Engineer: The target is an isochorismatase from Actinomycetes, possibly a single domain of it: MNQALSAKRIRADVAELIGCDPTEIEPEENLTDLGLDSVRTMVLIDRWRAAGAASLEYADLAEQPELAHWTELLTGRAA

The starting minibinder is: SERKRMIKELFKEEAIELWDEIERLSKSPEIRYVARYLREYLENNDPSDKVLLAVYRDYLSFREYVMSQ

Here is the predicted structure of the unmutated complex.
Amino acid sequence: MNQALSAKRIRADVAELIGCDPTEIEPEENLTDLGLDSVRTMVLIDRWRAAGAASLEYADLAEQPELAHWTELLTGRAA
Amino acid sequence: SERKRMIKELFKEEAIELWDEIERLSKSPEIRYVARYLREYLENNDPSDKVLLAVYRDYLSFREYVMSQ
């Protein structure tokens, strides 16, 4: 109940859509600059909603488009 | 400030119309879905300045892509 997704899954999903190796993404790197546009972001949102993040919205991700922020948001951290 | 808030509202209204345009122009089901989602999100929410900038930045890219096909 505390987590719908894992940090490893989130990194892998993002890397897949950008088209890079997961290890190439720095945690605080701007994902928009790496090529993650709104279309690809909505693909992630749909996947992650299906995986348990049912209330995830575009704004939650777009506010700070960084892997570190997204991982903290999605893993719940004590949520 | 009040002026900043007013400018943000105009920017939001413009973004709604711009993404409606992308939905009408695009033949890609994926882009049409995203454009519809963003328009509806903007209509029903009060996005931050960062979110509005991201939406606007993507609009410019997608419009260029659609027009260059």

Analyst: Every structure and binding outcome here is computed, not measured.

Engineer: The first trial swaps binder residues Y37R and L38V. Y37 lies against target M42 and Y58, hydrogen-bonding to E57 and the Y58 backbone, while L38 rests on Y58. Does this strengthen, weaken or preserve binding?

Analyst: Weakens it, by this estimate, and the variant has no reliable placement. Both swaps may disturb the fit around target Y58. The starting design remains the reference.

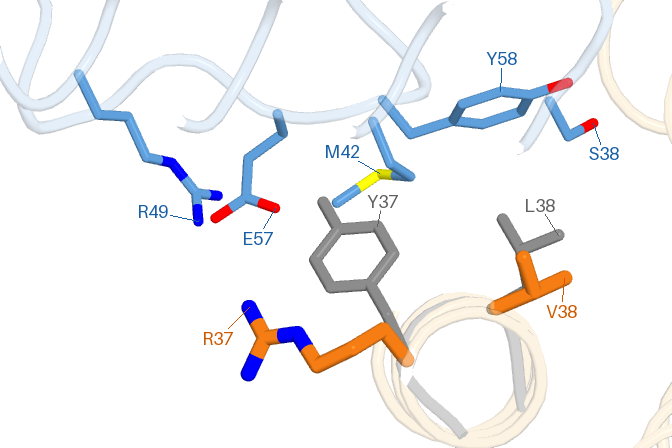
Y37R and L38V overlaid on the earlier pose near target M42, E57 and Y58, with old side chains gray, new ones orange and target residues blue. Here and below, any dashes link polar atoms that lie close in one sampled model; a bond that most other predictions lack is treated as absent in the text.

Engineer: Next come K50Y, D58S and F62Q. K50 grazes target E63, D58 touches D37 and hydrogen-bonds to S38, and F62 covers D37 and V39. Has binding improved over the reference?

Analyst: No, predicted binding has declined sharply, with no dependable pose. Serine may be too short to replace the aspartate's bonds, but three swaps share the result.

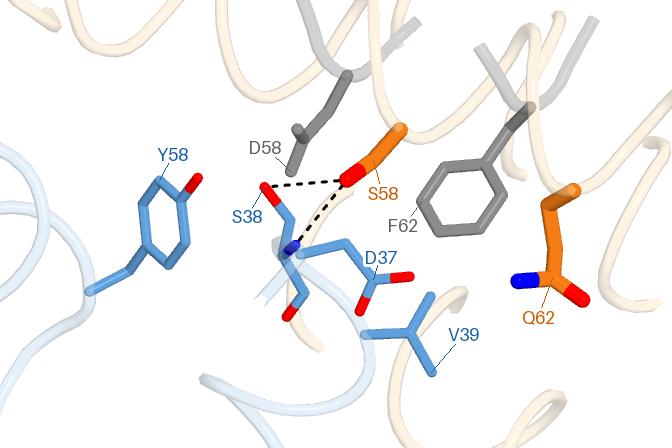
D58S and F62Q beside target D37, S38 and V39.

Engineer: I31 brushes target V39, V34 nestles against S38, V39 and M42, and V55 skims Y58. Does combining I31K, V34G and V55I improve binding?

Analyst: No, it makes predicted binding worse, and the placement is uncertain. Glycine removes a greasy side chain and tends to loosen helices, so V34G is a plausible but unproven cause.

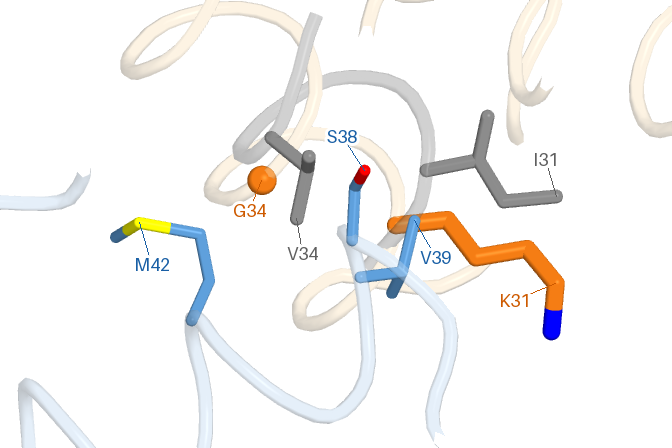
V34G and I31K near target S38, V39 and M42.

Engineer: Y37W alone replaces the tyrosine bonded to target E57 and Y58. Is this a worse binder than the reference?

Analyst: Yes, it is predicted to bind far worse, with no trustworthy pose. Tryptophan is still aromatic, but it is bulkier and probably cannot reproduce the tyrosine's hydrogen-bond geometry.

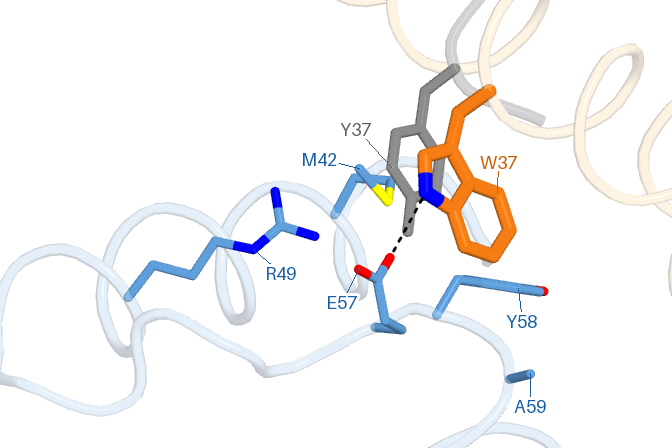
Y37W among target M42, R49, E57 and Y58.

Engineer: L38Y and K50E change the leucine on target Y58 and the lysine near E63. What is your estimate?

Analyst: They weaken predicted binding greatly, leaving the pose unresolved. Tyrosine could crowd target Y58, and glutamate could repel E63.

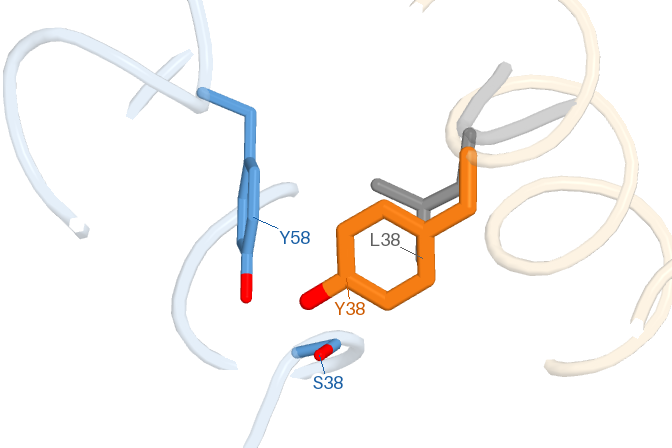
L38Y overlaid on the earlier pose beside target S38 and Y58.

Engineer: Y37S takes away the ring that meets target M42 and Y58. Has binding improved?

Analyst: No, computed binding has declined, and no clear pose emerges. Serine has a hydroxyl, but presumably cannot reach as far or cover the methionine.

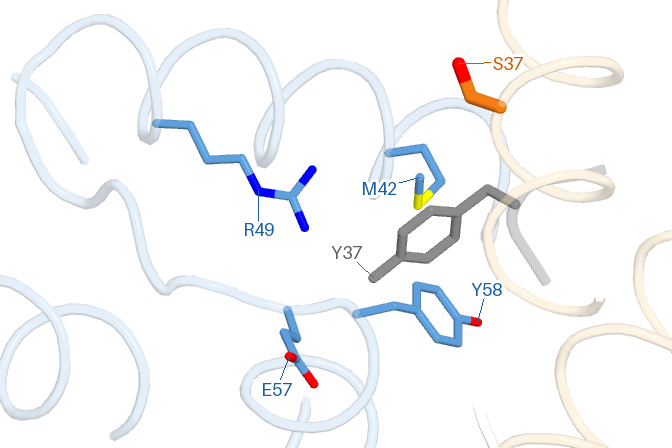
Y37S near target M42, E57 and Y58.

Engineer: S48 sits in a binder loop and hydrogen-bonds to target E63. Does S48H improve binding?

Analyst: No, it makes predicted binding worse, without a reliable placement. Histidine can donate a hydrogen bond too, but its ring may not suit the spacing that serine does.

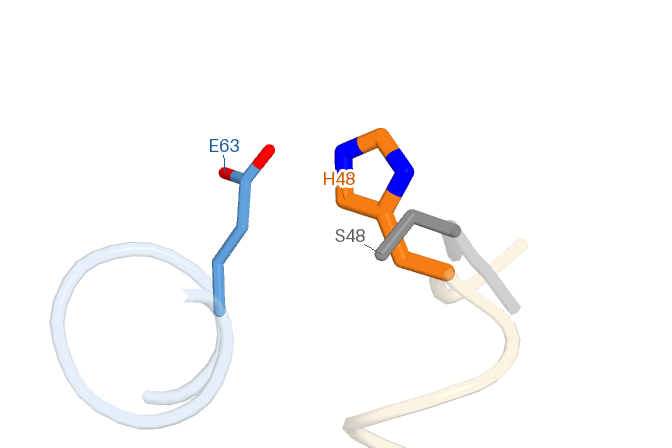
S48H beside target E63.

Engineer: Binder Y33, L38 and Y41 contact target M42, Y58 and A59, respectively. Is the binder worse after Y33Q, L38Y and Y41W?

Analyst: Yes, far worse in the prediction, and its position is unsettled. Two enlarged side chains may overfill the space by target Y58 and A59, while glutamine offers M42 less hydrophobic surface.

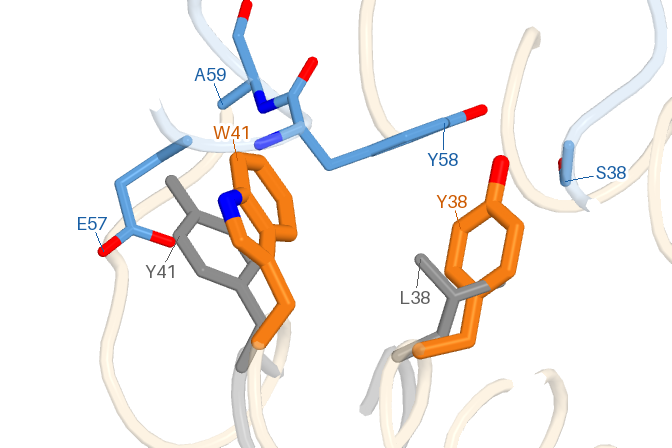
L38Y and Y41W overlaid on the earlier pose near target Y58 and A59.

Engineer: Now E30R, Y37F and K50Q. E30 and K50 lightly touch target V39 and E63, and Y37 bonds to E57 and Y58. Is binding stronger, weaker or preserved?

Analyst: Much weaker, by this estimate, with no credible pose. Phenylalanine lacks the tyrosine's hydroxyl, which may matter, though the other swaps cloud the cause.

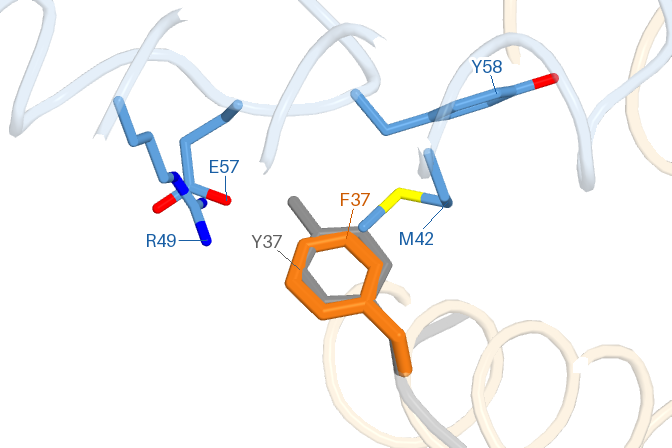
Y37F overlaid on the earlier pose near target M42, E57 and Y58.

Engineer: Y37F with S48W alters the residues hydrogen-bonded to target E57, Y58 and E63. Has binding improved?

Analyst: No, predicted binding has fallen steeply, and the placement is unreliable. Removing two hydroxyls probably costs polar anchors at both positions.

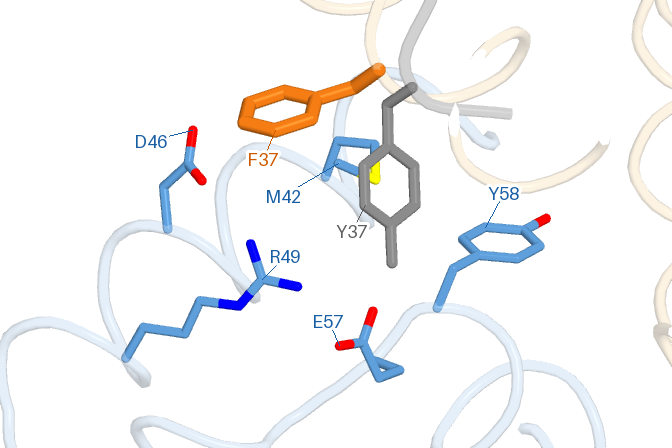
Y37F among target M42, R49, E57 and Y58.

Engineer: Y41 leans on target A59, and F62 on D37 and V39. Does Y41M with F62H improve binding?

Analyst: Yes, in the prediction. M41 lightly touches target Y58, and H62 gains a hydrogen bond to S38. A polar ring may suit the surroundings of D37 and S38, and flexible methionine may fit more easily, but neither swap can be credited alone. Both carry forward into the new reference.

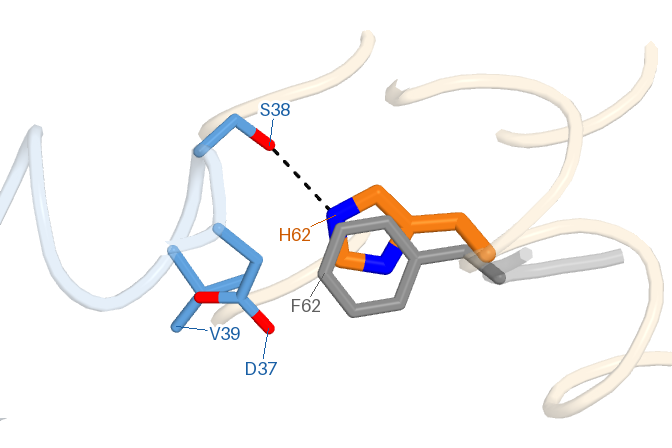
F62H beside target D37, S38 and V39.

Engineer: In this reference, K50 just reaches target A62 and E63. Is the binder worse after K50Y?

Analyst: Yes, it is predicted to bind worse. Yet Y50 sits more fully against both residues, while binder M41 settles onto target Y58 and binder D58 onto target D37. The added contacts don't explain the decline. Losing a positive charge near E63 might.

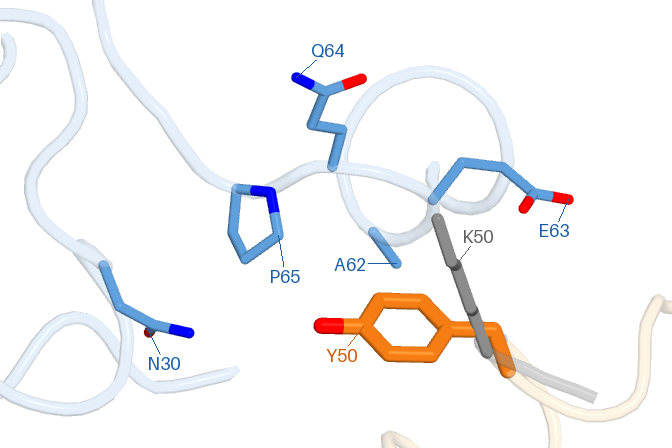
K50Y near target A62, E63 and Q64.

Engineer: Y37 still touches target M42 and bonds to E57 and the Y58 backbone. What is your estimate for Y37F by itself?

Analyst: It weakens predicted binding severely, and no dependable pose remains. Only the hydroxyl is gone, which strongly suggests that its hydrogen bonds matter and the ring alone is insufficient.

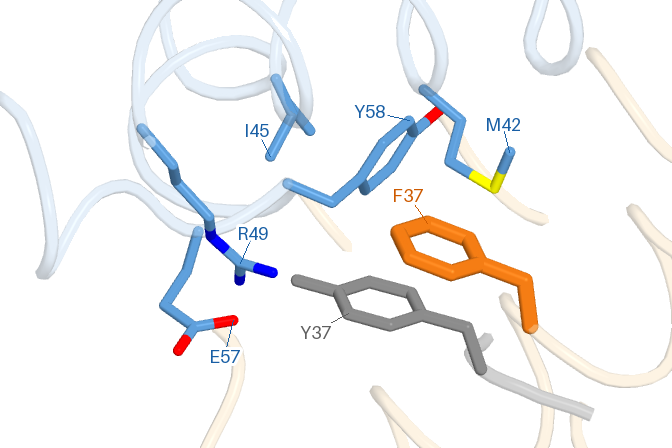
Y37F near target M42, I45, E57 and Y58.

Engineer: Y37W now replaces that same tyrosine, with binder M41 and H62 in place. Has binding improved?

Analyst: No, computed binding has dropped sharply again, with an uncertain pose. The site seems to need tyrosine's particular shape and hydroxyl in either background.

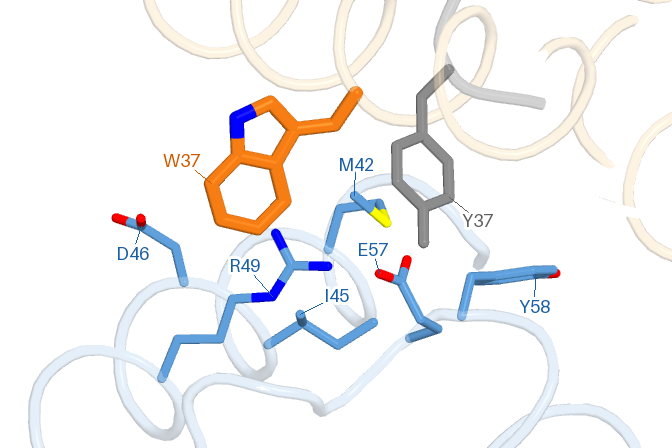
Y37W among target M42, D46, E57 and Y58.

Engineer: E30 makes only glancing contact with target V39. Does E30D improve binding?

Analyst: Yes, predicted binding improves, so D30 joins the reference. It touches V39 just as lightly, so contacts don't account for the gain. Aspartate may help stabilize the start of the binder's second helix.

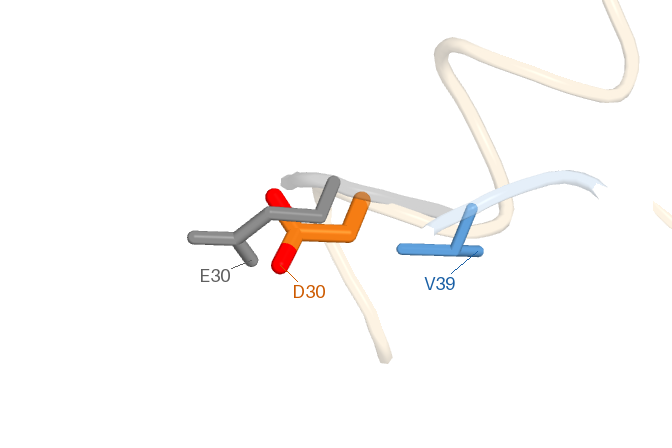
E30D beside target V39.

Engineer: L38 rests against target Y58. Is the binder worse after L38K?

Analyst: Yes, it is predicted to bind far worse, with no convincing placement. Burying a charge there is probably costly. Valine and tyrosine also appear in weaker variants, though with other swaps, so leucine's size may matter as well as its hydrophobicity.

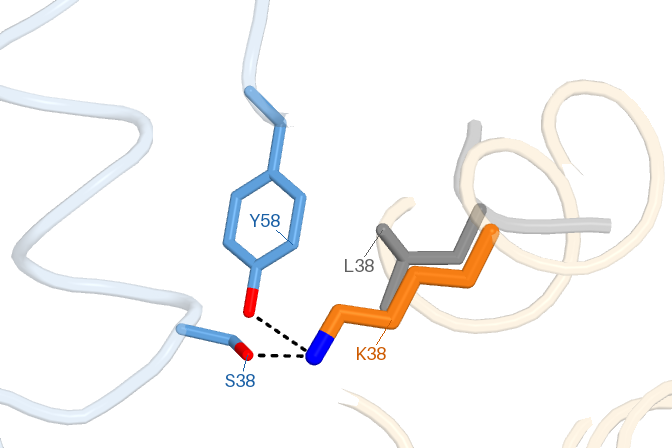
L38K near target S38 and Y58.

Engineer: A15, in the binder's first helix, has no consistent target contact. Does A15L strengthen, weaken or preserve binding?

Analyst: Strengthens it, by this estimate, and L15 enters the reference. It has no consistent target contact either, so the interface offers no explanation. Leucine might fill out the binder's own core.

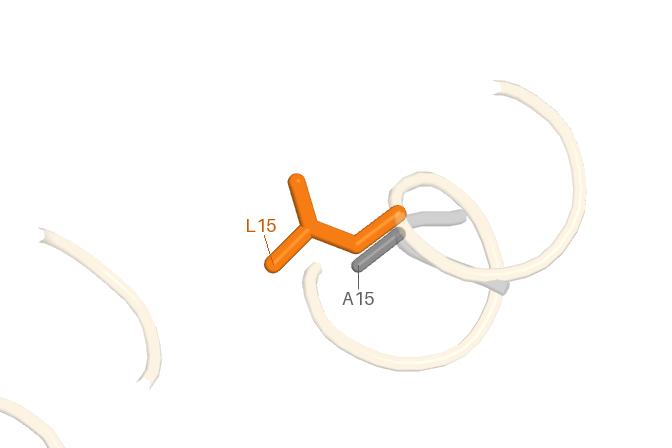
A15L, with no target residue close enough to draw.

Engineer: Next are K27F, I31L and S61R. K27 and S61 make no lasting target contact, and I31 brushes target V39. Has binding improved over the reference?

Analyst: Yes, predicted binding has improved, and all three carry forward. F27 still makes no lasting contact, and L31 still brushes V39. R61 hydrogen-bonds to the backbone of target T32, while binder R57 loses its salt bridge to target D33. Arginine's reach may help, but its contribution isn't isolated.

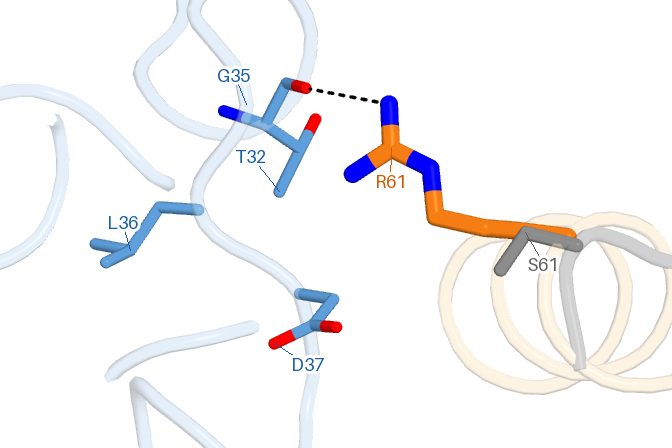
S61R beside target T32, G35, L36 and D37.

Engineer: A54 skims target Y58 and A62, D58 bonds to the side chain and backbone of S38, and R61 bonds to the T32 backbone. Does combining A54L, D58T and R61N improve binding?

Analyst: No, it makes predicted binding far worse, with no reliable pose. Threonine lacks the carboxylate, asparagine may fall short of T32, and leucine may crowd the interface. Any of these could contribute.

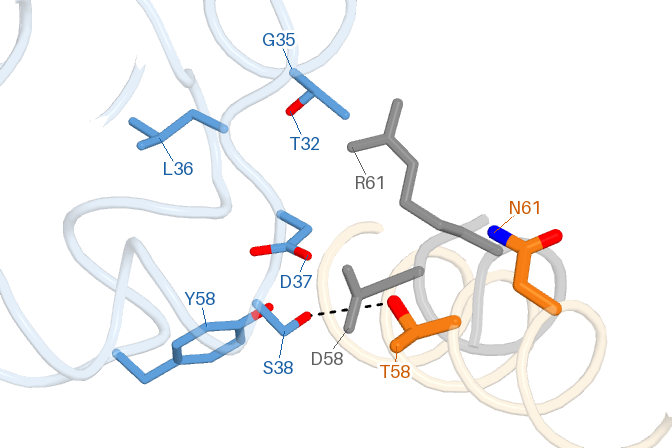
D58T and R61N near target T32, D37 and S38.

Engineer: Which design is best overall?

Analyst: The one carrying A15L, K27F, E30D, I31L, Y41M, S61R and F62H. It is predicted to bind far better than the start, and its modelled interface is confident: SERKRMIKELFKEELIELWDEIERLSFSPDLRYVARYLREMLENNDPSDKVLLAVYRDYLRHREYVMSQ

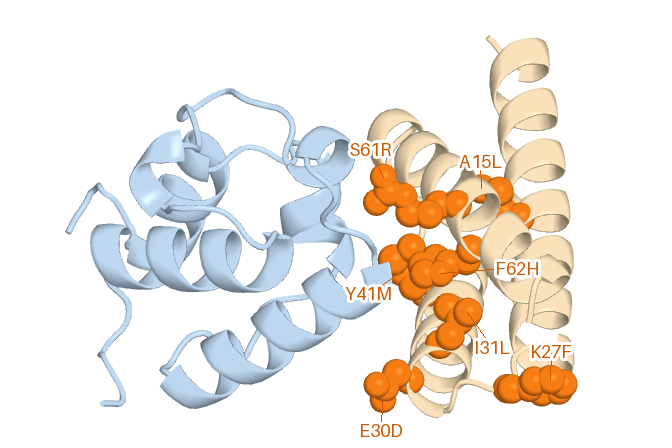
The final complex, with the target pale blue, the binder pale orange and side chains that differ from the start as orange spheres.

Engineer: What does this target want from a binder?

Analyst: The predictions favor a closely fitted hydrophobic patch with well-placed hydrogen bonds. The clearest requirement is tyrosine at binder position 37, lying against target M42 and Y58 and bonding to E57 and the Y58 backbone. Around it sit modest nonpolar side chains: V34 against target S38, V39 and M42, L38 against Y58, M41 against A59, and V51 against A59, A62 and E63.

For polar contacts, they favor a small S48 for target E63, D58 and H62 for target S38, and a long R61 for the T32 backbone, though the evidence for those last three comes from combined swaps. Binder L15 and D30 each help without adding contacts.

They argue against replacing Y37, even with another aromatic, and against lysine at 38, histidine at 48 or tyrosine at 50. More contact alone does not ensure better predicted binding.